The target was the outer-membrane lipoprotein LolB from Escherichia coli.

Target sequence: CSVTTPKGPGKSPDSPQWRQHQQDVRNLNQYQTRGAFAYISDQQKVYARFFWQQTGQDRYRLLLTNPLGSTELELNAQPGNVQLVDNKGQRYTADDAEEMIGKLTGMPIPLNSLRQWILGLPGDATDYKLDDQYRLSEITYSQNGKNWKVVYGGYDTKTQPAMPANMELTDGGQRIKLKMDNWIVK

Starting nanobody (VHH), numbered sequentially along the chain: EVQLVESGGGLVQPGRSLTLSCAASGFTDSIVYMGWYRQAPGKQRELVAAIYGGGTKYADSVKGRFTISRDNAKNSIYLQMNSLRPEDTALYYCAAITFDNLARLYWGQGTQVTVSS

Computed backbone of the complex, before any changes:
């Protein structure tokens, strides 16, 4: 098992080790991960396996599969074009993946920020803390009436740089859980 | 130790009803799927009914006759089996999936249901 739980006082965001880690992650040209996804609110609970693959800055694929093995959602994004296929095989095209998923599923997932947060990068957030290994332990981010708190539960050290192994996002009464079972990075 | 314990099986006449119960214990992670499977002699195990994500699913052969339900307080599921037929004779298993490993089914030991005159 190569997942580690951080200990001790967190390190400073001004440290050169944190700067180097961010650079190492940003230098990845391609990456993919897979695992478990949960969206939990008062109105609905959605559990799925997910697969995430990024092959370019604005070229990525997301696949959600329910526990019985049926595809719930497939998203393919490329510059200027986002395509989605739902669980009935219906195809949709849009400019904005986050807005499209929200409209079609009722899950207001902060996908634009999550594309950075899933890698262990703060994105646009400036309010964050590190663990004792110079990696993100939590993020606080407010935008458009949402107040996200992101907590990282551990990192997969089988890759260099180490990549997040699990994380939880909360905003009021809703919660998103991600478990990344495996990373492939290049 | 995780356990799934089925109960409620037995011998019943065709056209009668039976209720199966499954109690889950020892799970430290969220159970996101629970279901009933059955295996008749010489046949493969098949899904009968499942409950997950606020919804249910039934095999075509049991729709309208069987109902799955869940008691979250007791961490249990039930299978109400009405209008039983000899073809429903099988060993019935409870199964569960947890969030920590969505690819693994946990199984109970099974409870026998026999429908005959």
């Amino acid at each position: 098992c190569s997942v580690t739980t951080p200990k001790g006082p967190g390190k400073s965001p001004d440290s050169p080790q944190w700067r180097q880690h961010q650079q190492d992650v940003r230098n990845l040209n391609q990456y993919q991960t897979r695992g478990a996804f949960a969206y939990i609110s008062d109105q609905q609970k959605v559990y799925a396996r997910f697969f995430w693959q990024q092959t370019g800055q604005d070229r990525y694929r997301l696949l959600l599969t329910n526990p019985l093995g049926s595809t719930e959602l497939e998203l393919n994004a490329q510059p200027g074009n986002v395509q989605l296929v739902d669980n009935k095989g219906q195809r949709y095209t849009a400019d904005d993946a986050e807005e499209m998923i929200g409209k079609l599923t009722g899950m207001p997932i902060p996908l634009n920020s999550l594309r950075q947060w899933i890698l262990g990068l703060p994105g646009d957030a400036t309010d964050y803390k590190l663990d004792d290994q110079y990696r993100l332990s939590e993020i606080t981010y407010s935008q458009n009436g949402k107040n996200w708190k992101v907590v990282y539960g551990g990192y997969d050290t089988k890759t260099q740089p180490a990549m997040p192994a699990n994380m939880e996002l909360t905003d009021g009464g809703q919660r998103i859980k991600l478990k990344m079972d495996n990373w492939i990075v290049k | 130790e995780v356990q799934l314990v089925e109960s409620g099986g037995g011998l019943v006449q065709p056209g009668r009803s039976l209720t199966l119960s499954c109690a889950a214990s020892g799970f430290t992670d969220s159970i996101v799927y629970m279901g009933w499977y059955r295996q008749a002699p010489g046949k493969q195990r098949e899904l009968v009914a499942a409950i997950y994500g606020g919804g249910t699913k039934y095999a075509d052969s049991v729709k309208g006759r069987f109902t799955i339900s869940r008691d979250n307080a007791k961490n249990s599921i039930y299978l109400q089996m009405n209008s039983l037929r000899p073809e429903d004779t099988a060993l019935y298993y409870c199964a569960a999936i947890t969030f920590d490993n969505l690819a693994r089914l946990y199984w109970g030991q099974g409870t026998q249901v026999t429908v005959s005159s």

All structures and binding outcomes described here were predicted by computation, with no affinity measurements behind them.

The first variant, Y52E in the binder's CDR2, was predicted to destabilize the complex. Y52 had rested against L68 in a target loop, whereas the glutamate could not be placed with confidence. A charged side chain was probably a poor substitute for a ring beside leucine, though the uncertain placement made this a tentative reading. The starting design remained the current lead.

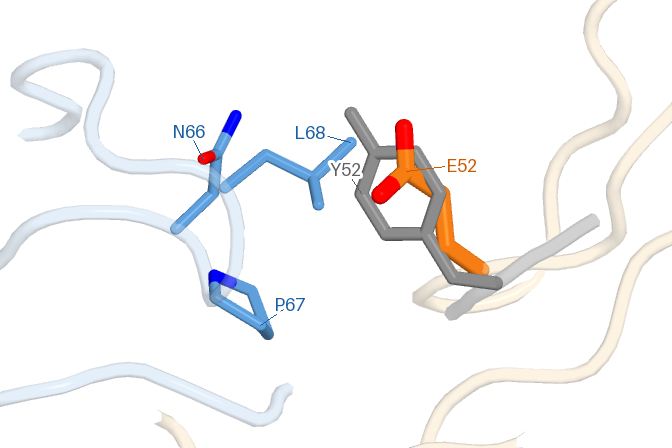
Y52E beside target N66, P67 and L68, with the old side chain in gray, the new one in orange and target residues in blue. Only one of the repeated predictions is pictured each time, with dashes for its possible hydrogen bonds; some don't hold up in repeat predictions, and the text doesn't count them.

K57Y, also in CDR2, left the modelled interaction about as strong as before. K57 had only grazed target L68, and the tyrosine found no lasting partner. Binder Y52 shifted from target L68 to Y47, packing there and hydrogen bonding to its backbone, while binder D100 lost its backbone hydrogen bond to target K179. These changes may have offset one another, and the substitution was dropped.

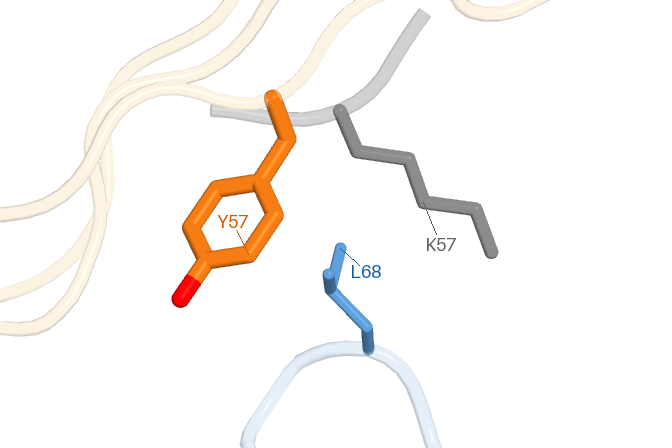
K57Y shown with target L68.

A103D in CDR3 was computed to be favorable. The alanine had scarcely reached R49, on a target strand, but the aspartate formed a salt bridge with it. Pairing a carboxylate with the positively charged arginine apparently outweighed the loss of packing between binder L102 and target A48. This variant became the current lead.

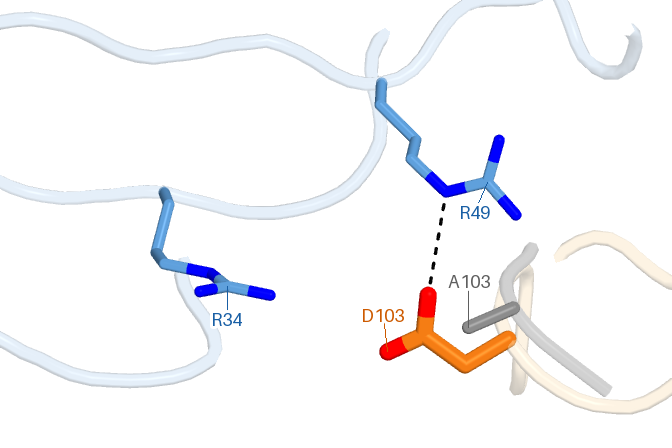
A103D shown with target R34 and R49.

The CDR3 substitution I97S made little difference to predicted binding. I97 had lightly brushed target P67, and the shorter serine held no consistent contact with the target. A hydrogen bond from the backbone of binder L102 to target R49 also disappeared. The isoleucine's hydrophobic bulk seemed to contribute little, but serine offered nothing in its place and was not kept.

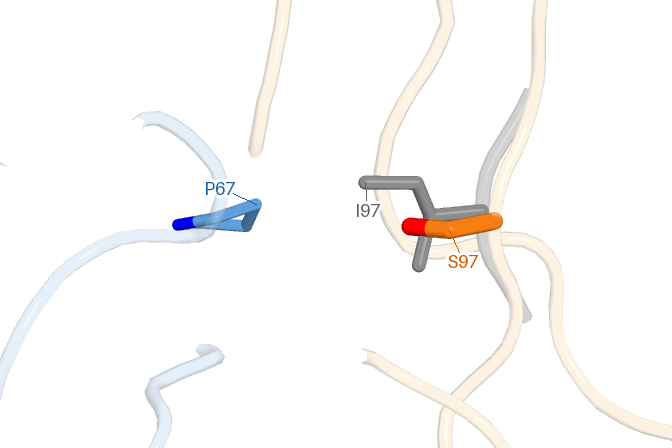
I97S shown with target P67.

With I97K at the same position, the modelled interaction got stronger. Where isoleucine had made only glancing contact, lysine donated a hydrogen bond to the backbone of target P67. Its long, flexible chain probably let the amine reach a carbonyl too distant for serine. Binder L102 regained its packing against target A48 and lost its backbone hydrogen bond to R49. The current lead became A103D+I97K.

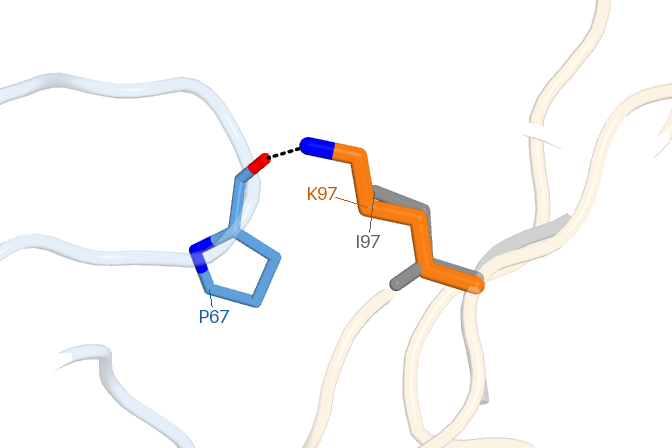
I97K shown with target P67.

K57L in CDR2 was expected to hurt binding. In the current lead K57 lay against target L68, and leucine did the same. Binder L47 also gained contact with L68, and binder Y52 formed a hydrogen bond to target N66. The contacts did not explain the setback, since a leucine pair would ordinarily be a reasonable match. K57 was retained.

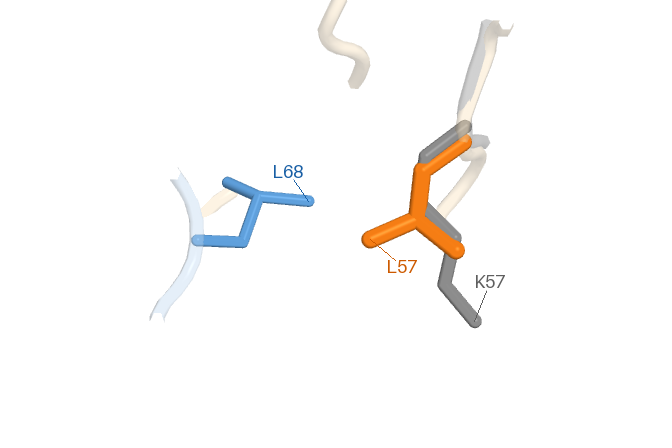
K57L shown with target L68.

Y52V was computed to be unfavorable and was set aside. Binder Y52 by now spanned target N66, P67 and L68, whereas valine reached only N66 and L68, suggesting that it was too short to cover the loop. Binder L47 replaced K57 against target L68. Binder K97 settled against target P67 but also came close to target R49, where repulsion between positive charges may have added to the cost.

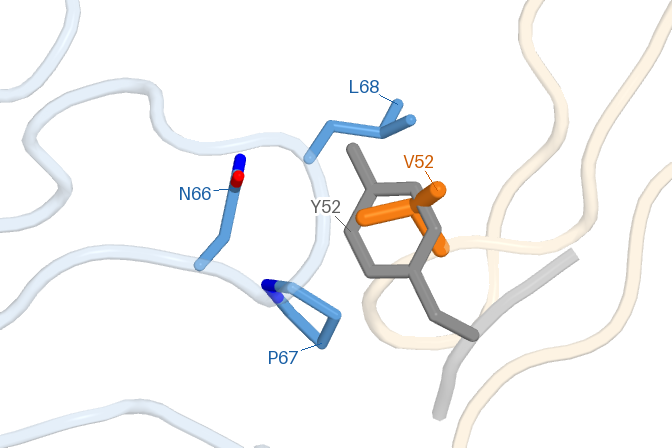
Y52V shown with target N66, P67 and L68.

Y52W, a larger ring at that CDR2 position, made the modelled interaction weaker. Tryptophan covered target N66, P67 and L68 as tyrosine had. Binder L47 gained contact with target L68, and binder F99 with target L178, while binder L102 exchanged its packing on target A48 for a backbone hydrogen bond to R49. No clear cause emerged from these contacts, although the bulkier ring may have fitted the loop less comfortably. Y52 stayed.

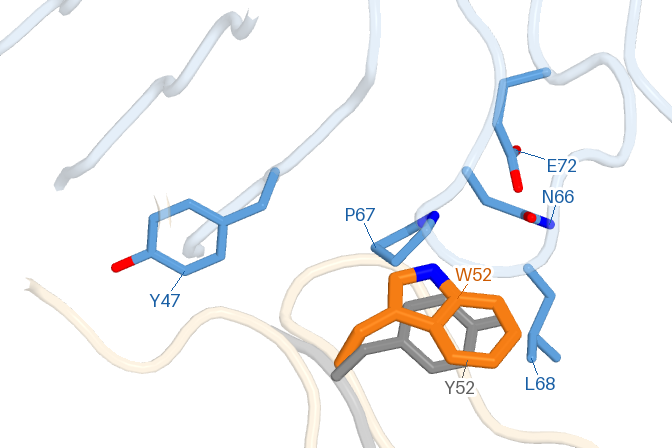
Y52W shown with target Y47, N66, P67, L68 and E72.

In CDR3, L102Y was predicted to be roughly neutral. Leucine had sat against target A36, A48 and R49. Tyrosine kept the last two, traded A36 for P67, and hydrogen bonded to the target backbone at R49 and T65. The site evidently had room for a ring, but the new bonds may only have repaid the lost contact and the cost of taking polar groups out of water. The current lead was unchanged.

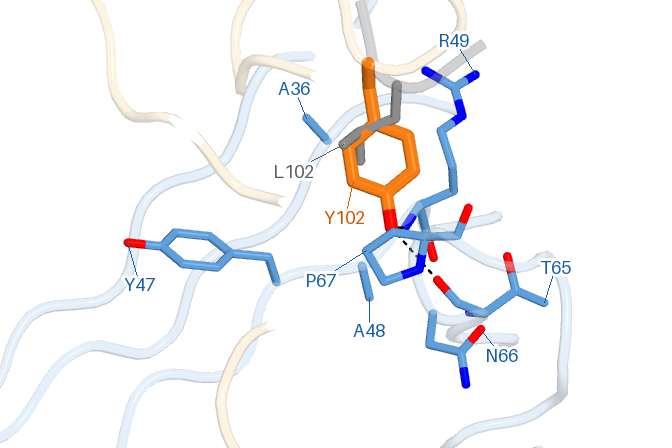
L102Y shown with target residues including A36, A48, R49, T65 and P67.

D100Q, also in CDR3, was expected neither to help nor to hurt appreciably. Both side chains leaned on target K179. Q100 added a hydrogen bond to that lysine through its own backbone, while binder L102 lost contact with target A48. A negative charge at position 100 therefore seemed dispensable despite the neighboring lysine. The substitution was not carried forward.

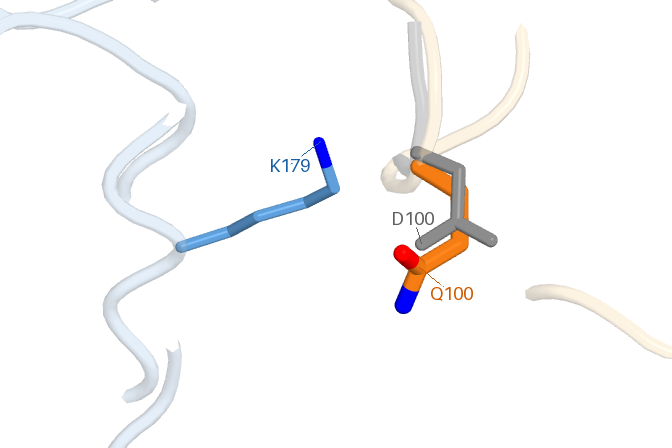
D100Q shown with target K179.

D103W was predicted to destabilize the complex. Tryptophan spread across target R34, G35 and R49 but could not replace the aspartate's salt bridge to R49. Binder K97 now lay near that arginine, binder Y52 lost target N66, and binder L102 gained a backbone hydrogen bond to R49. Charge pairing appeared to be worth more here than broader packing, perhaps partly because the aspartate eased the approach of K97 to R49. D103 was kept.

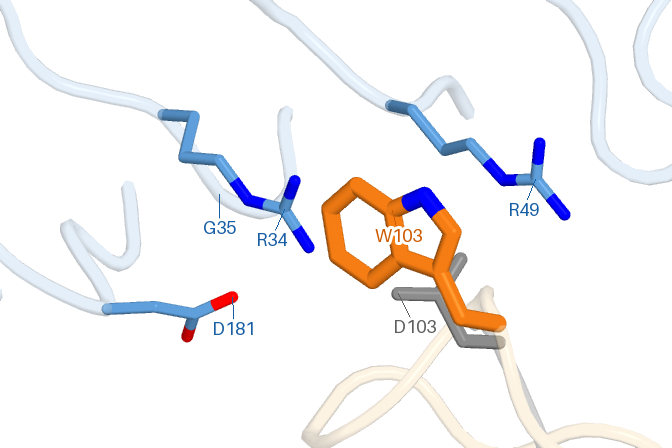
D103W shown with target R34, G35, R49 and D181.

With F99L in CDR3, the modelled interaction got much weaker. The phenylalanine had lain across target A36, F37, A38, K177 and K179, all on strands. Leucine left that patch entirely and touched target Y47 instead. Binder Y52 also lost target N66 and P67, although binder K97 gained packing against P67. A flat ring probably suited the surface formed by the small alanines and the lysines' hydrocarbon stems, and may have steadied the whole binder. F99 was retained.

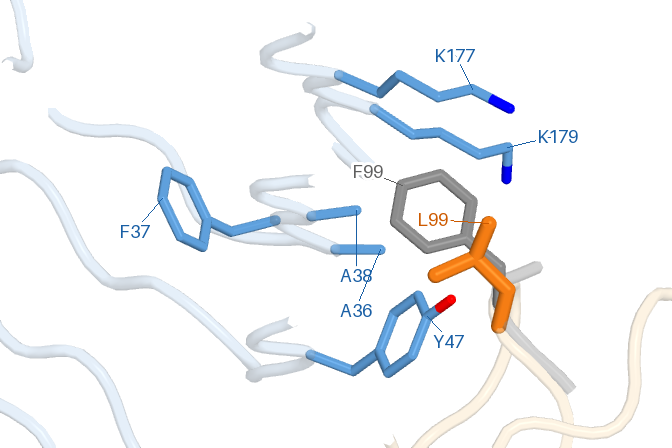
F99L shown with target A36, F37, A38, Y47, K177 and K179.

L102E was computed to be strongly unfavorable. Glutamate formed a salt bridge with target R49 but gave up the leucine's contacts with A36 and A48. Binder D103 lost its own bridge to R49, and at target P67 both the hydrogen bond from binder K97 and the packing from binder Y33 vanished. New contacts from binder S30 to target Y47 and binder Y52 to target N66 did not compensate. The added acid seemed to compete for an arginine that was already paired, at the expense of nonpolar packing, and it was discarded.

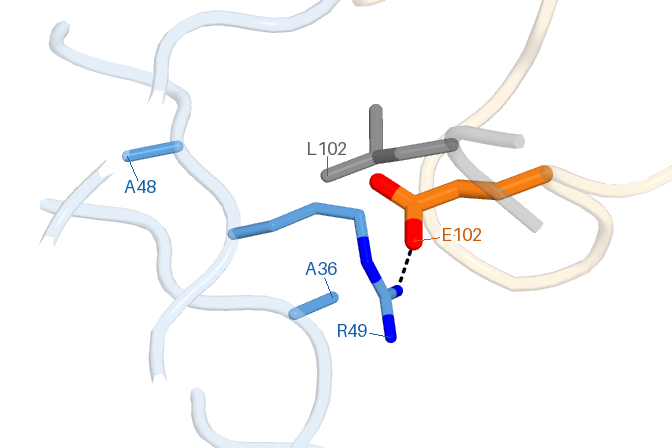
L102E shown with target A36, A48 and R49.

Y52M left the predicted stability of the complex essentially unchanged. Methionine lay along target N66, P67 and L68, just as tyrosine had, and no other contacts changed. Aromaticity thus appeared unnecessary at this CDR2 position, provided that an uncharged side chain of suitable size could follow the loop. The current lead kept its tyrosine.

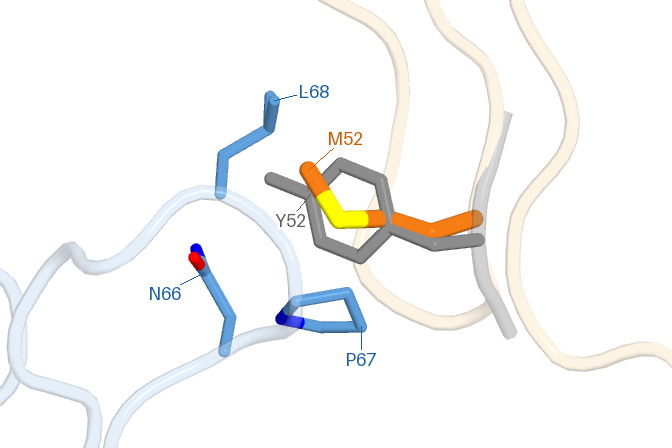
Y52M shown with target N66, P67 and L68.

G54T in CDR2 was predicted to stabilize the complex. Glycine had made a backbone-to-backbone hydrogen bond with target K45. Threonine preserved it, added a side-chain hydrogen bond to the K45 backbone, and packed against target Q44 and K45. Its hydroxyl and methyl groups probably reinforced an existing attachment without disturbing the main chain. The current lead became A103D+I97K+G54T.

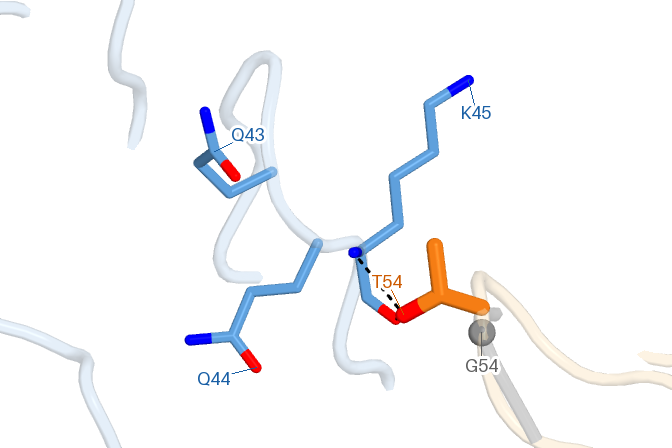
G54T shown with target Q43, Q44 and K45.

L102M in CDR3 was expected to help slightly. Methionine kept the leucine's contacts with target A36, A48 and R49 and extended to Y47, while binder F99 lost contact with target K179. The unbranched, nonpolar chain may have followed the strand surface a little more closely. The substitution was added to the current lead.

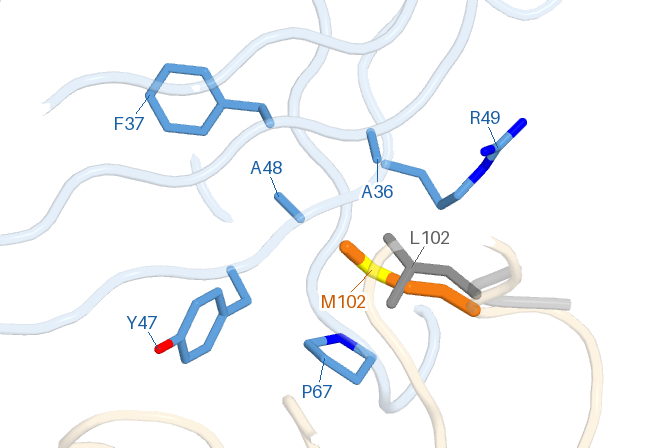
L102M shown with target residues including A36, Y47, A48 and R49.

Y52H produced no appreciable change in computed binding and was not adopted. Histidine rested against target N66, P67 and L68, the same residues that tyrosine had covered. Together with the methionine variant, this suggested that fit along the loop mattered more than the tyrosine's hydroxyl group.

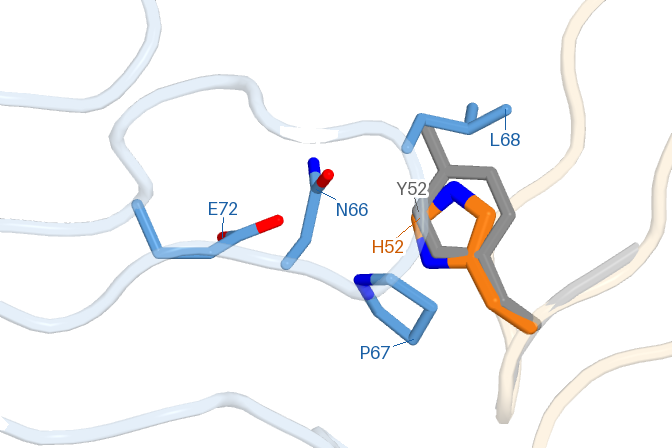
Y52H shown with target N66, P67, L68 and E72.

The best design overall was G54T+I97K+L102M+A103D. Its modelled interaction was far stronger than that of the starting nanobody, and its interface was predicted with confidence.

Final sequence: EVQLVESGGGLVQPGRSLTLSCAASGFTDSIVYMGWYRQAPGKQRELVAAIYGTGTKYADSVKGRFTISRDNAKNSIYLQMNSLRPEDTALYYCAAKTFDNMDRLYWGQGTQVTVSS

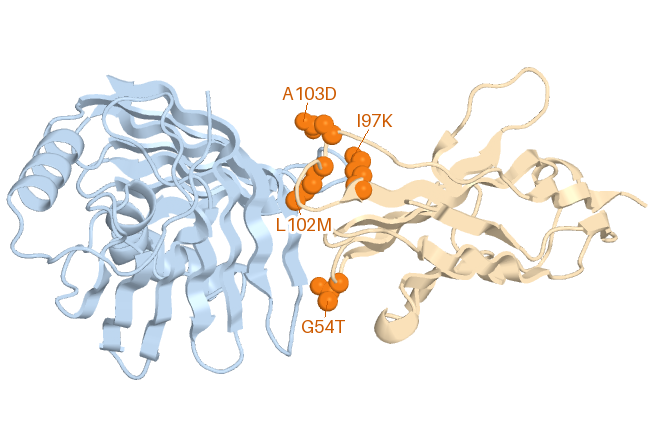
The final complex, with the target in pale blue, the binder in pale orange and the side chains of G54T+I97K+L102M+A103D as orange spheres.

Taken together, the predictions favored a binder that covered the LolB strands with nonpolar CDR3 side chains. Binder position 99 was best served by phenylalanine over target A36, F37, A38 and K177, with leucine a very poor replacement. Position 102 called for a largely nonpolar residue against target A48 and R49, with methionine slightly ahead of leucine and tyrosine tolerated.

Around this core, the predictions favored polar groups with specific partners: binder K97 reaching the backbone of target P67, binder T54 bonding to the backbone of target K45, and binder D103 near target R49. The D103 salt bridge appeared in earlier leads but was not among the final model's contacts, so its persistence was uncertain. Against the target's N66 to L68 loop, binder position 52 accepted tyrosine, methionine or histidine, and nothing tried at position 57 improved on lysine.

The predictions argued against glutamate, valine or tryptophan at binder position 52, leucine at 57 or 99, tryptophan in place of the aspartate at 103, and a second acid at 102 competing for target R49. Extra contacts alone were an unreliable guide, and the favored substitutions were ones that added an interaction while keeping the partners that position already had.